The target was a DUF4240 domain-containing protein from Bacillales.

Target sequence: MDKQTFWQLINQSRQQEEPEEWLLEVLSSKGEDAAVGFEYMVRSLMQKSYMSSLWGAAYVLMDGCSDDTFDYFRGWLIAQGEEVFNKVLQNHEYLAEYISEENLDEEGYPQNEELLTVGLDTLTVMRTGDIDWDDDVWAAMDDALQKLGLVESHRIELDWEEEDLPERFPRLWKRFGEDPLPLDLDEE

Starting nanobody, numbered sequentially rather than by an antibody scheme: QVQLVESGGGLVQAGDSLRLSCAASGLTSGMLVEGWFRQAPGREREFVASIFVKDGATYGTDSVKGRFAISRDNAKNTMYLQMNSLKPEDTAVYYCAALVYLGLGNWYRYWGQGTQVTVSS

The predicted pose of the binder on its target:
């Protein structure tokens, strides 16, 4: 699956009531190679966005950001589409302008775990008729991704301390530093 | 809230054919995939074949490829399993199942009651 096809699928999915379910249906109709190709693209973009500075930006947004939360944040970022993904990677402070109720999850977070599982879920449903984890399907996906040349990412060391973030991200800090996500209008 | 009712099982000889049916009723609008599973005595339930409700794409386990064909009549909300060249090892209770997406990452599996298929040598 090439980059243009991937981002077209993401853009189309944003118009659906259930984007990730819709993606599963579309990928299954295209076949197993499409499910693998989608997983490869997601994994590649997850690696591309695996940056200490972006982690710091996410930390400001949510008043903390674990390894798992940073994964879900990057899943959300991919789900916003190519333009937003690239703009945020080039200038993390664009998030201070971009984030609104319309682009957050139902709990008010910029997190999307479901997108991270679409490729594997599709292959699992195609091979087993079920959505539940299957070791053989996971091994087959892992093998296919290695054959496509996917390289394992290494854990990064953070190049910032928490006290540095207000000066490093002044626009994010102005909006979120004392009022972090989630957006909860009733609880302020 | 989905009901599934299987029919068409029975006793046949090796080499014979059977056609199983699964009629779906209730709140079926969220059904993504329908499938057949089987459970032989003393074995775990295993996947046989599936069909995607909207586009009709089909998948099947290797042990039945070329012998079994799954199809769906969307107007009747009924799925079929055409079983050809039956072998004694195909003897099992056959279950239909539906995978339904409920939103927000939630999936639910509905099961029929099962129909017995027995293949004598």

All structures and changes in binding described here were computed, not measured.

Trial 1, A57G + G105L, gave a predicted loss, and the starting design remained the incumbent. In the binder, A57 in CDR2 had made no lasting contact, and G105 in CDR3 had only grazed target E114. The edited complex could not be modelled reliably, so there were no new contacts to explain the result.

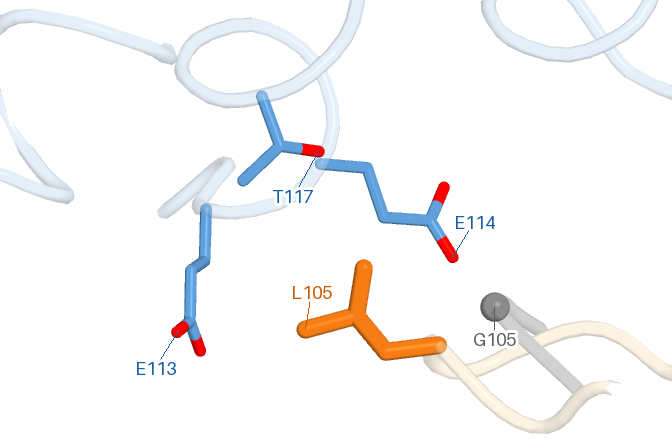
G105L near target E113, E114 and T117, with the old side chain gray, the new one orange and target residues blue. Only one of the repeated predictions is pictured each time, with dashes for its possible hydrogen bonds; only those that persist from model to model count as bonds in the text.

Trial 2 made the single edit L104K, for a predicted gain and a new incumbent. The CDR3 leucine had rested against target E106 with no way to answer its charge. Lysine kept that contact and added a salt bridge, the likely source of the gain.

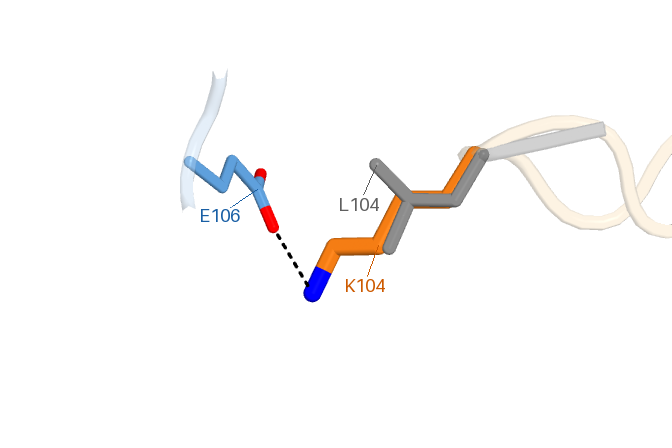
L104K beside target E106.

In trial 3, T28V + D55F + R109Q brought a large predicted gain, and all three edits were carried forward. Binder position 28 in CDR1 had no stable contact before or after. In CDR2, D55 had brushed target E25 and S29, whereas phenylalanine lay against E25, V26 and S29, plausibly adding buried surface while removing a negative charge near a glutamate. In CDR3, Q109 gave up the arginine's salt bridge to target D130 but stayed against that residue and hydrogen-bonded to the backbone of G129. The credit could not be divided among the edits.

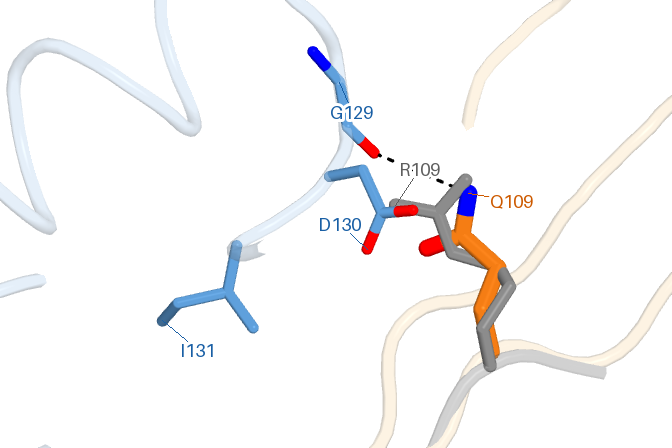
R109Q with target G129, D130 and I131.

G30R + W107Y, in trial 4, produced a predicted gain and became the incumbent. Binder position 30 in CDR1 went from no regular contact to a light touch on target E18. In CDR3, W107 had covered target L24 and I131, and the smaller tyrosine retained I131. A positive charge near an acidic surface may have helped, as may the slimmer ring, but the contacts did not clearly account for the gain.

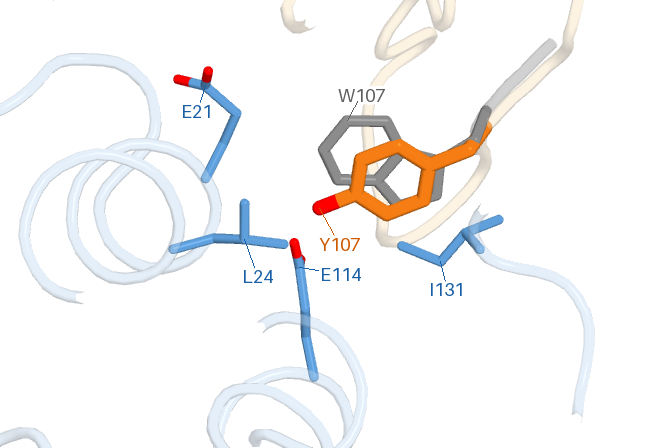
W107Y among target E21, L24, E114 and I131.

Trial 5 tested V33T + Y108E, and the predicted gain carried both into the incumbent. Threonine at CDR1 position 33 only skimmed target V125, which valine had contacted more fully, and CDR3 position 108 had no persistent contact in either form. Elsewhere, binder L99 picked up target D130, while binder L32 lost target E21. These small shifts offered no clear explanation.

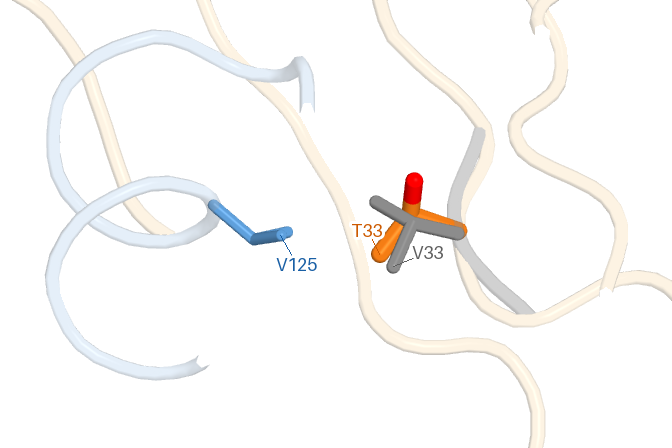
V33T next to target V125.

A large predicted loss followed T33F + Y107Q in trial 6, so neither was kept. Binder F33 reached target V125 and G129, but Q107 hardly met I131, whereas the incumbent's tyrosine lay against both E21 and I131. Binder L99 also lost target V125 and D130. The new phenyl ring may have crowded L99, and glutamine probably made a poor substitute for an aromatic ring over I131.

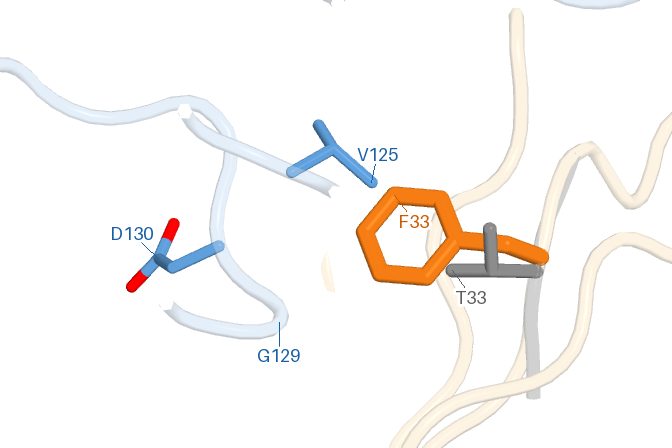
T33F with target V125, G129 and D130.

Trial 7, Y101S, left predicted binding essentially unchanged, and the incumbent stood. The CDR3 tyrosine had lain against target E18 and E21 and hydrogen-bonded to E114, while serine made only a hydrogen bond to E21. Binder R30 gained a salt bridge to E21, the backbone of binder K104 hydrogen-bonded to E18, and binder F52 reached target L24, although L99 lost D130. These adjustments may have made up for the missing ring.

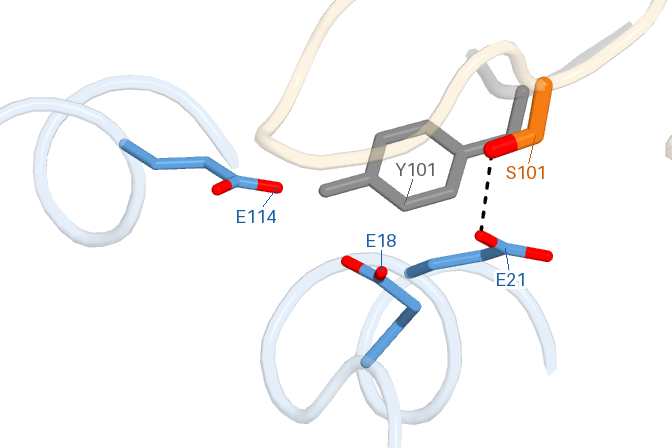
Y101S facing target E18, E21 and E114.

With Y101K, trial 8 returned a predicted loss, and tyrosine stayed. Lysine preserved the contacts with target E18 and E21 and formed salt bridges to both and to E114, so the contacts alone would have suggested an improvement. Possibly the cost of stripping water from the charges and ordering a flexible side chain outweighed the pairing, a smaller burden for neutral tyrosine or serine.

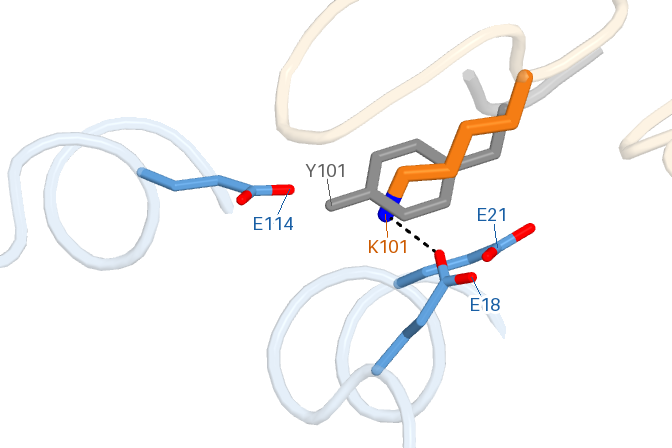
Y101K among target E18, E21 and E114.

Trial 9 combined K54R + Y101D + Y107F and was set aside after a large predicted loss. In CDR2, R54 added a salt bridge to the contact lysine had made with target E25. Binder D101 lost the hydrogen bond to E114 and put a negative charge close to target E18 and E21. Binder F107 held I131 but not E21. Repulsion at position 101 was the most obvious suspect, though it was not tested alone.

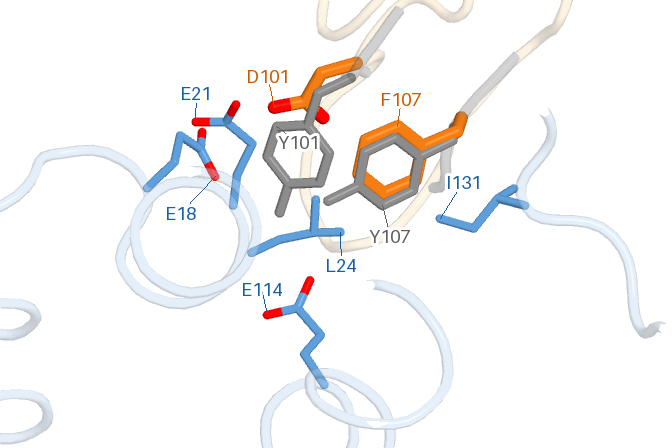
Y101D + Y107F with target E18, E21, L24, E114 and I131.

For Y59L + Y101R, trial 10, the result was a predicted loss, and the incumbent was retained. In CDR2, leucine touched target V125 and M126 but could not reproduce the hydrogen bond from Y59 to the backbone of target S28. Binder R101 formed salt bridges to E18 and E114. Binder F52 shifted from target V125 and M126 toward L24 and E25, K54 lost E25, and L32 gained E21. The disturbed CDR2 contacts may have contributed, and again salt bridges at 101 came without a net benefit.

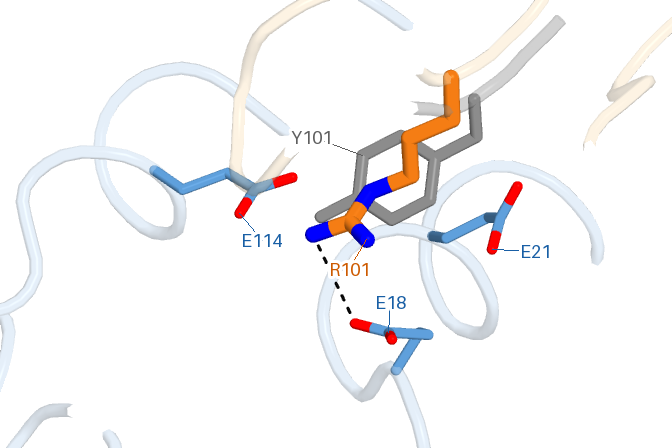
Y101R against target E18, E21 and E114.

Trial 11, L32F + Y107N, ended in a large predicted loss and was discarded. In CDR1, L32 had sat against target L24 and E25, while phenylalanine met E21 and L24 instead. Binder N107 kept I131 but lost E21, and binder Q109 no longer rested on D130. Either a poor fit of the larger residue at 32 or the missing ring at 107 could have been responsible.

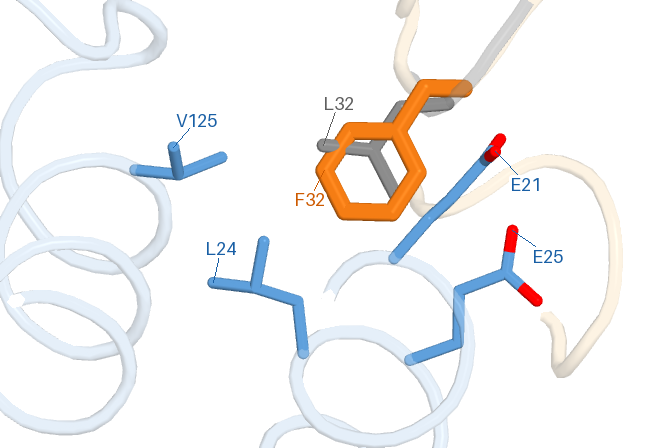
L32F near target E21, L24, E25 and V125.

F55N + K104R made no appreciable predicted difference in trial 12, and the incumbent stayed. Binder N55 gave up the phenylalanine's contact with target V26, kept S29, and hydrogen-bonded to S28 and the backbone of E25. Binder R104 extended the salt bridging from target E106 to target E107 as well. Elsewhere, binder F52 lost M126 and L99 lost D130. Hydrogen bonds apparently could stand in for ring contact at 55, unless the two edits offset each other.

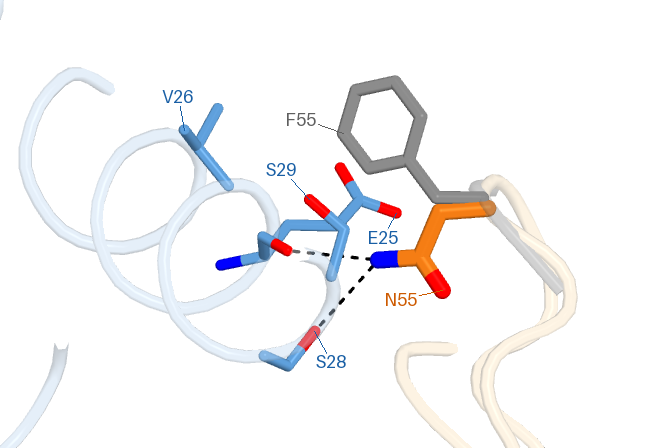
F55N with target E25, V26, S28 and S29.

In trial 13, F55W + Y107E led to a large predicted loss, and neither edit was adopted. No dependable binding arrangement emerged, so any explanation was conjecture. Tryptophan may have been too bulky where binder F55 had met target E25, V26 and S29. Glutamate would have placed a negative charge where binder Y107 had met acidic E21 and nonpolar I131.

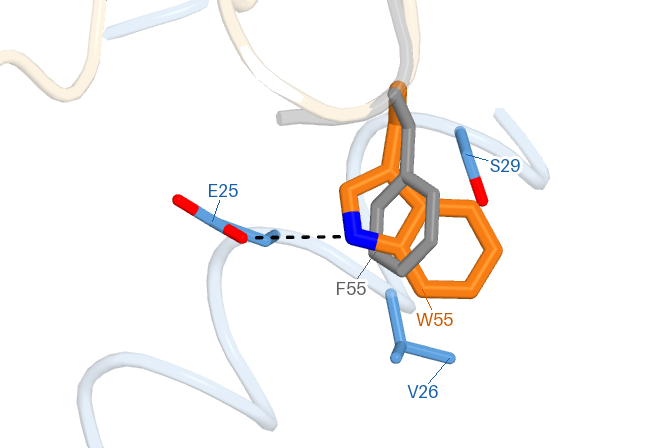
F55W by target E25, V26 and S29.

Trial 14 introduced L32Y + Y101F + K104E, at a large predicted loss that left the incumbent in place. Binder Y32 kept the leucine's contacts and added target V125 and a hydrogen bond to the backbone of L24. Binder F101 still met E18 and E21 but lacked the hydroxyl that had bonded to E114, and L99 lost D130. Binder E104 turned the salt bridge with target E106 into a close pairing of like charges. That reversal was a likely contributor, given the benefit of lysine alone in trial 2.

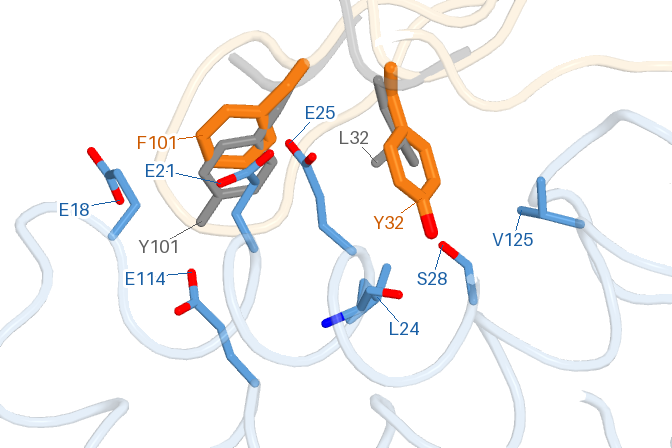
L32Y + Y101F with target E18, E21, L24, E25, S28, E114 and V125.

A large predicted loss came from K54T + L99Y in trial 15, and both were dropped. Binder T54 hydrogen-bonded to target E25 but removed a positive charge beside it. In CDR3, L99 had spanned target V125, D130 and I131, whereas tyrosine left V125 and hydrogen-bonded to D130. Binder Q109 lost both its backbone bond to G129 and its contact with D130, though F52 gained L24. The larger ring may have displaced Q109 from the target loop.

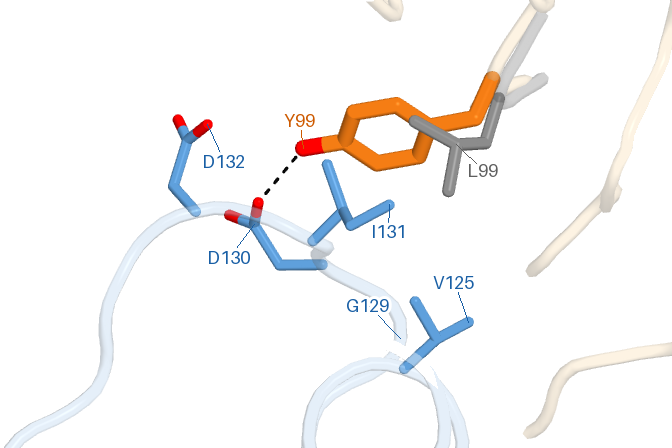
L99Y with target V125, G129, D130, I131 and D132.

Trial 16, S50Y + Y59K + Y107A, was rejected with a large predicted loss. In CDR2, S50 had just reached target V125, while tyrosine hydrogen-bonded to the backbones of V125 and M126 and pressed against M126 and G129. Binder K59 lost the bond to S28 and only brushed M126 and R127, and A107 kept just I131. The nanobody shifted, with Y101 gaining target L24 and D121, framework F37 losing G129, and framework F47 losing R127 and T128. The added bulk at 50 may have levered the framework away.

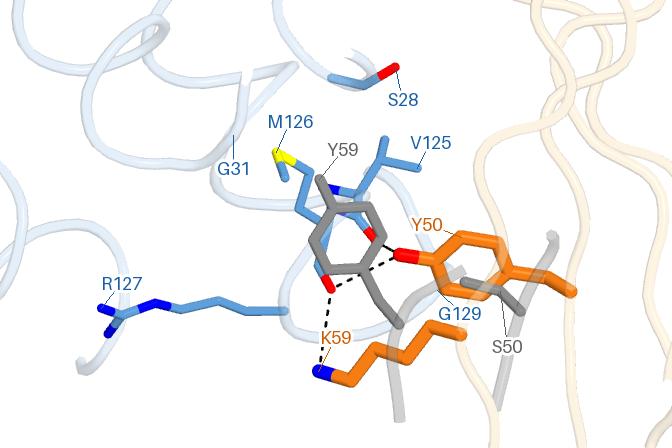
S50Y + Y59K with target S28, G31, V125, M126, R127 and G129.

L32G + Y107W showed a predicted loss in trial 17 and was not carried forward. Glycine removed the leucine's contact with target L24 and only grazed E21 and E25. The restored tryptophan covered E21, L24 and I131, while binder T33 gained V125 and F52 gained L24 and E25. However, binder Y101 and the G105 backbone both lost their hydrogen bonds to target E114, and L99 lost D130. The added contacts apparently did not repay these losses.

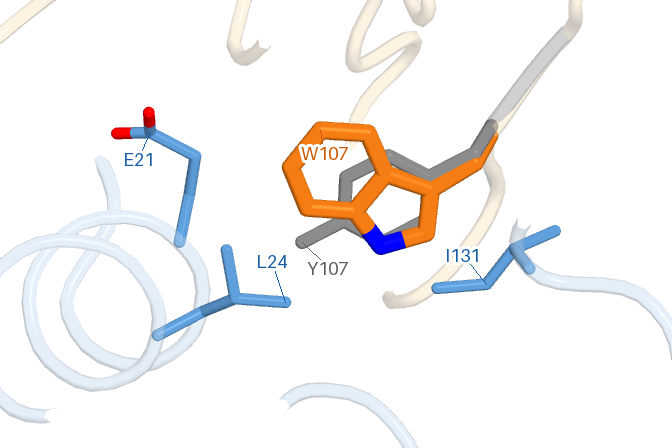
Y107W against target E21, L24 and I131.

Trial 18 paired F52W + A57G, and its predicted loss left the incumbent unchanged. In CDR2, F52 had contacted target S28, V125 and M126, while tryptophan added L24 and E25 but left M126. Glycine lost the alanine's faint contact with S28 and S29. Binder L32 gave up L24 and gained E21, Y107 gained L24, and L99 lost D130. The larger ring may have competed with L32, or glycine may have loosened the loop.

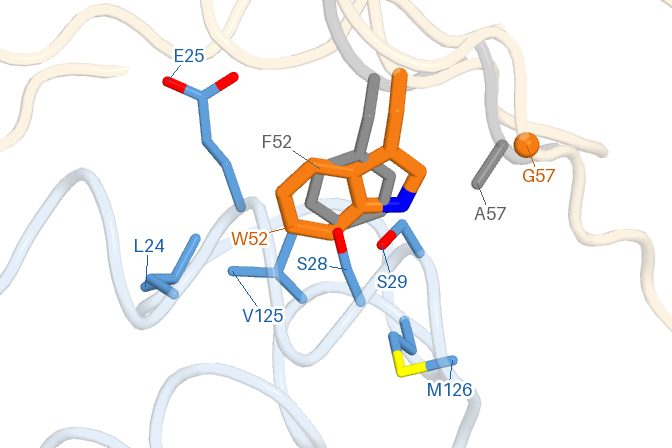
F52W + A57G with target L24, E25, S28, S29, V125 and M126.

The best design was the incumbent from trial 5, a large predicted gain over the start with a confidently modelled interface. It carried T28V + G30R + V33T + D55F + L104K + W107Y + Y108E + R109Q.

Final sequence: QVQLVESGGGLVQAGDSLRLSCAASGLVSRMLTEGWFRQAPGREREFVASIFVKFGATYGTDSVKGRFAISRDNAKNTMYLQMNSLKPEDTAVYYCAALVYLGKGNYEQYWGQGTQVTVSS

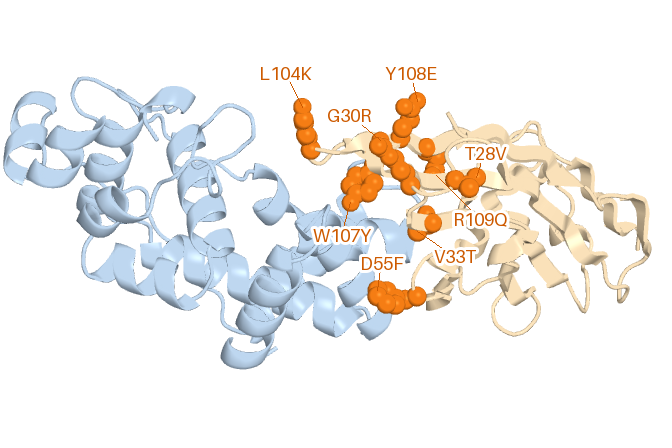
The whole final complex, with the target pale blue, the binder pale orange and side chains that differ from the start shown as orange spheres.

The predictions favored a binder that covered the target's nonpolar L24, V125, M126 and I131 with well-fitting side chains. That meant leucine at binder 32 and 99, phenylalanine at 52, and an aromatic residue at 107, preferably tyrosine. Framework F37 and F47 lay against the target's R127 to G129 stretch, while binder Y59 and Q109 supplied hydrogen bonds to the backbones of S28 and G129. Position 55 suited phenylalanine and appeared to tolerate asparagine, next to K54 on target E25.

On the acidic side, the clearest preference was for a positive residue at binder 104, opposite target E106. Position 101, facing target E18, E21 and E114, did best with neutral tyrosine or serine, and lysine there was a predicted loss despite its salt bridges. The models argued against acidic residues at binder 101, 104 and 107, extra bulk at 32, 33, 50, 52 and 99, and removing the ring at 107. Those warnings came from combined edits, so they were less certain than the single-edit results at 101 and 104.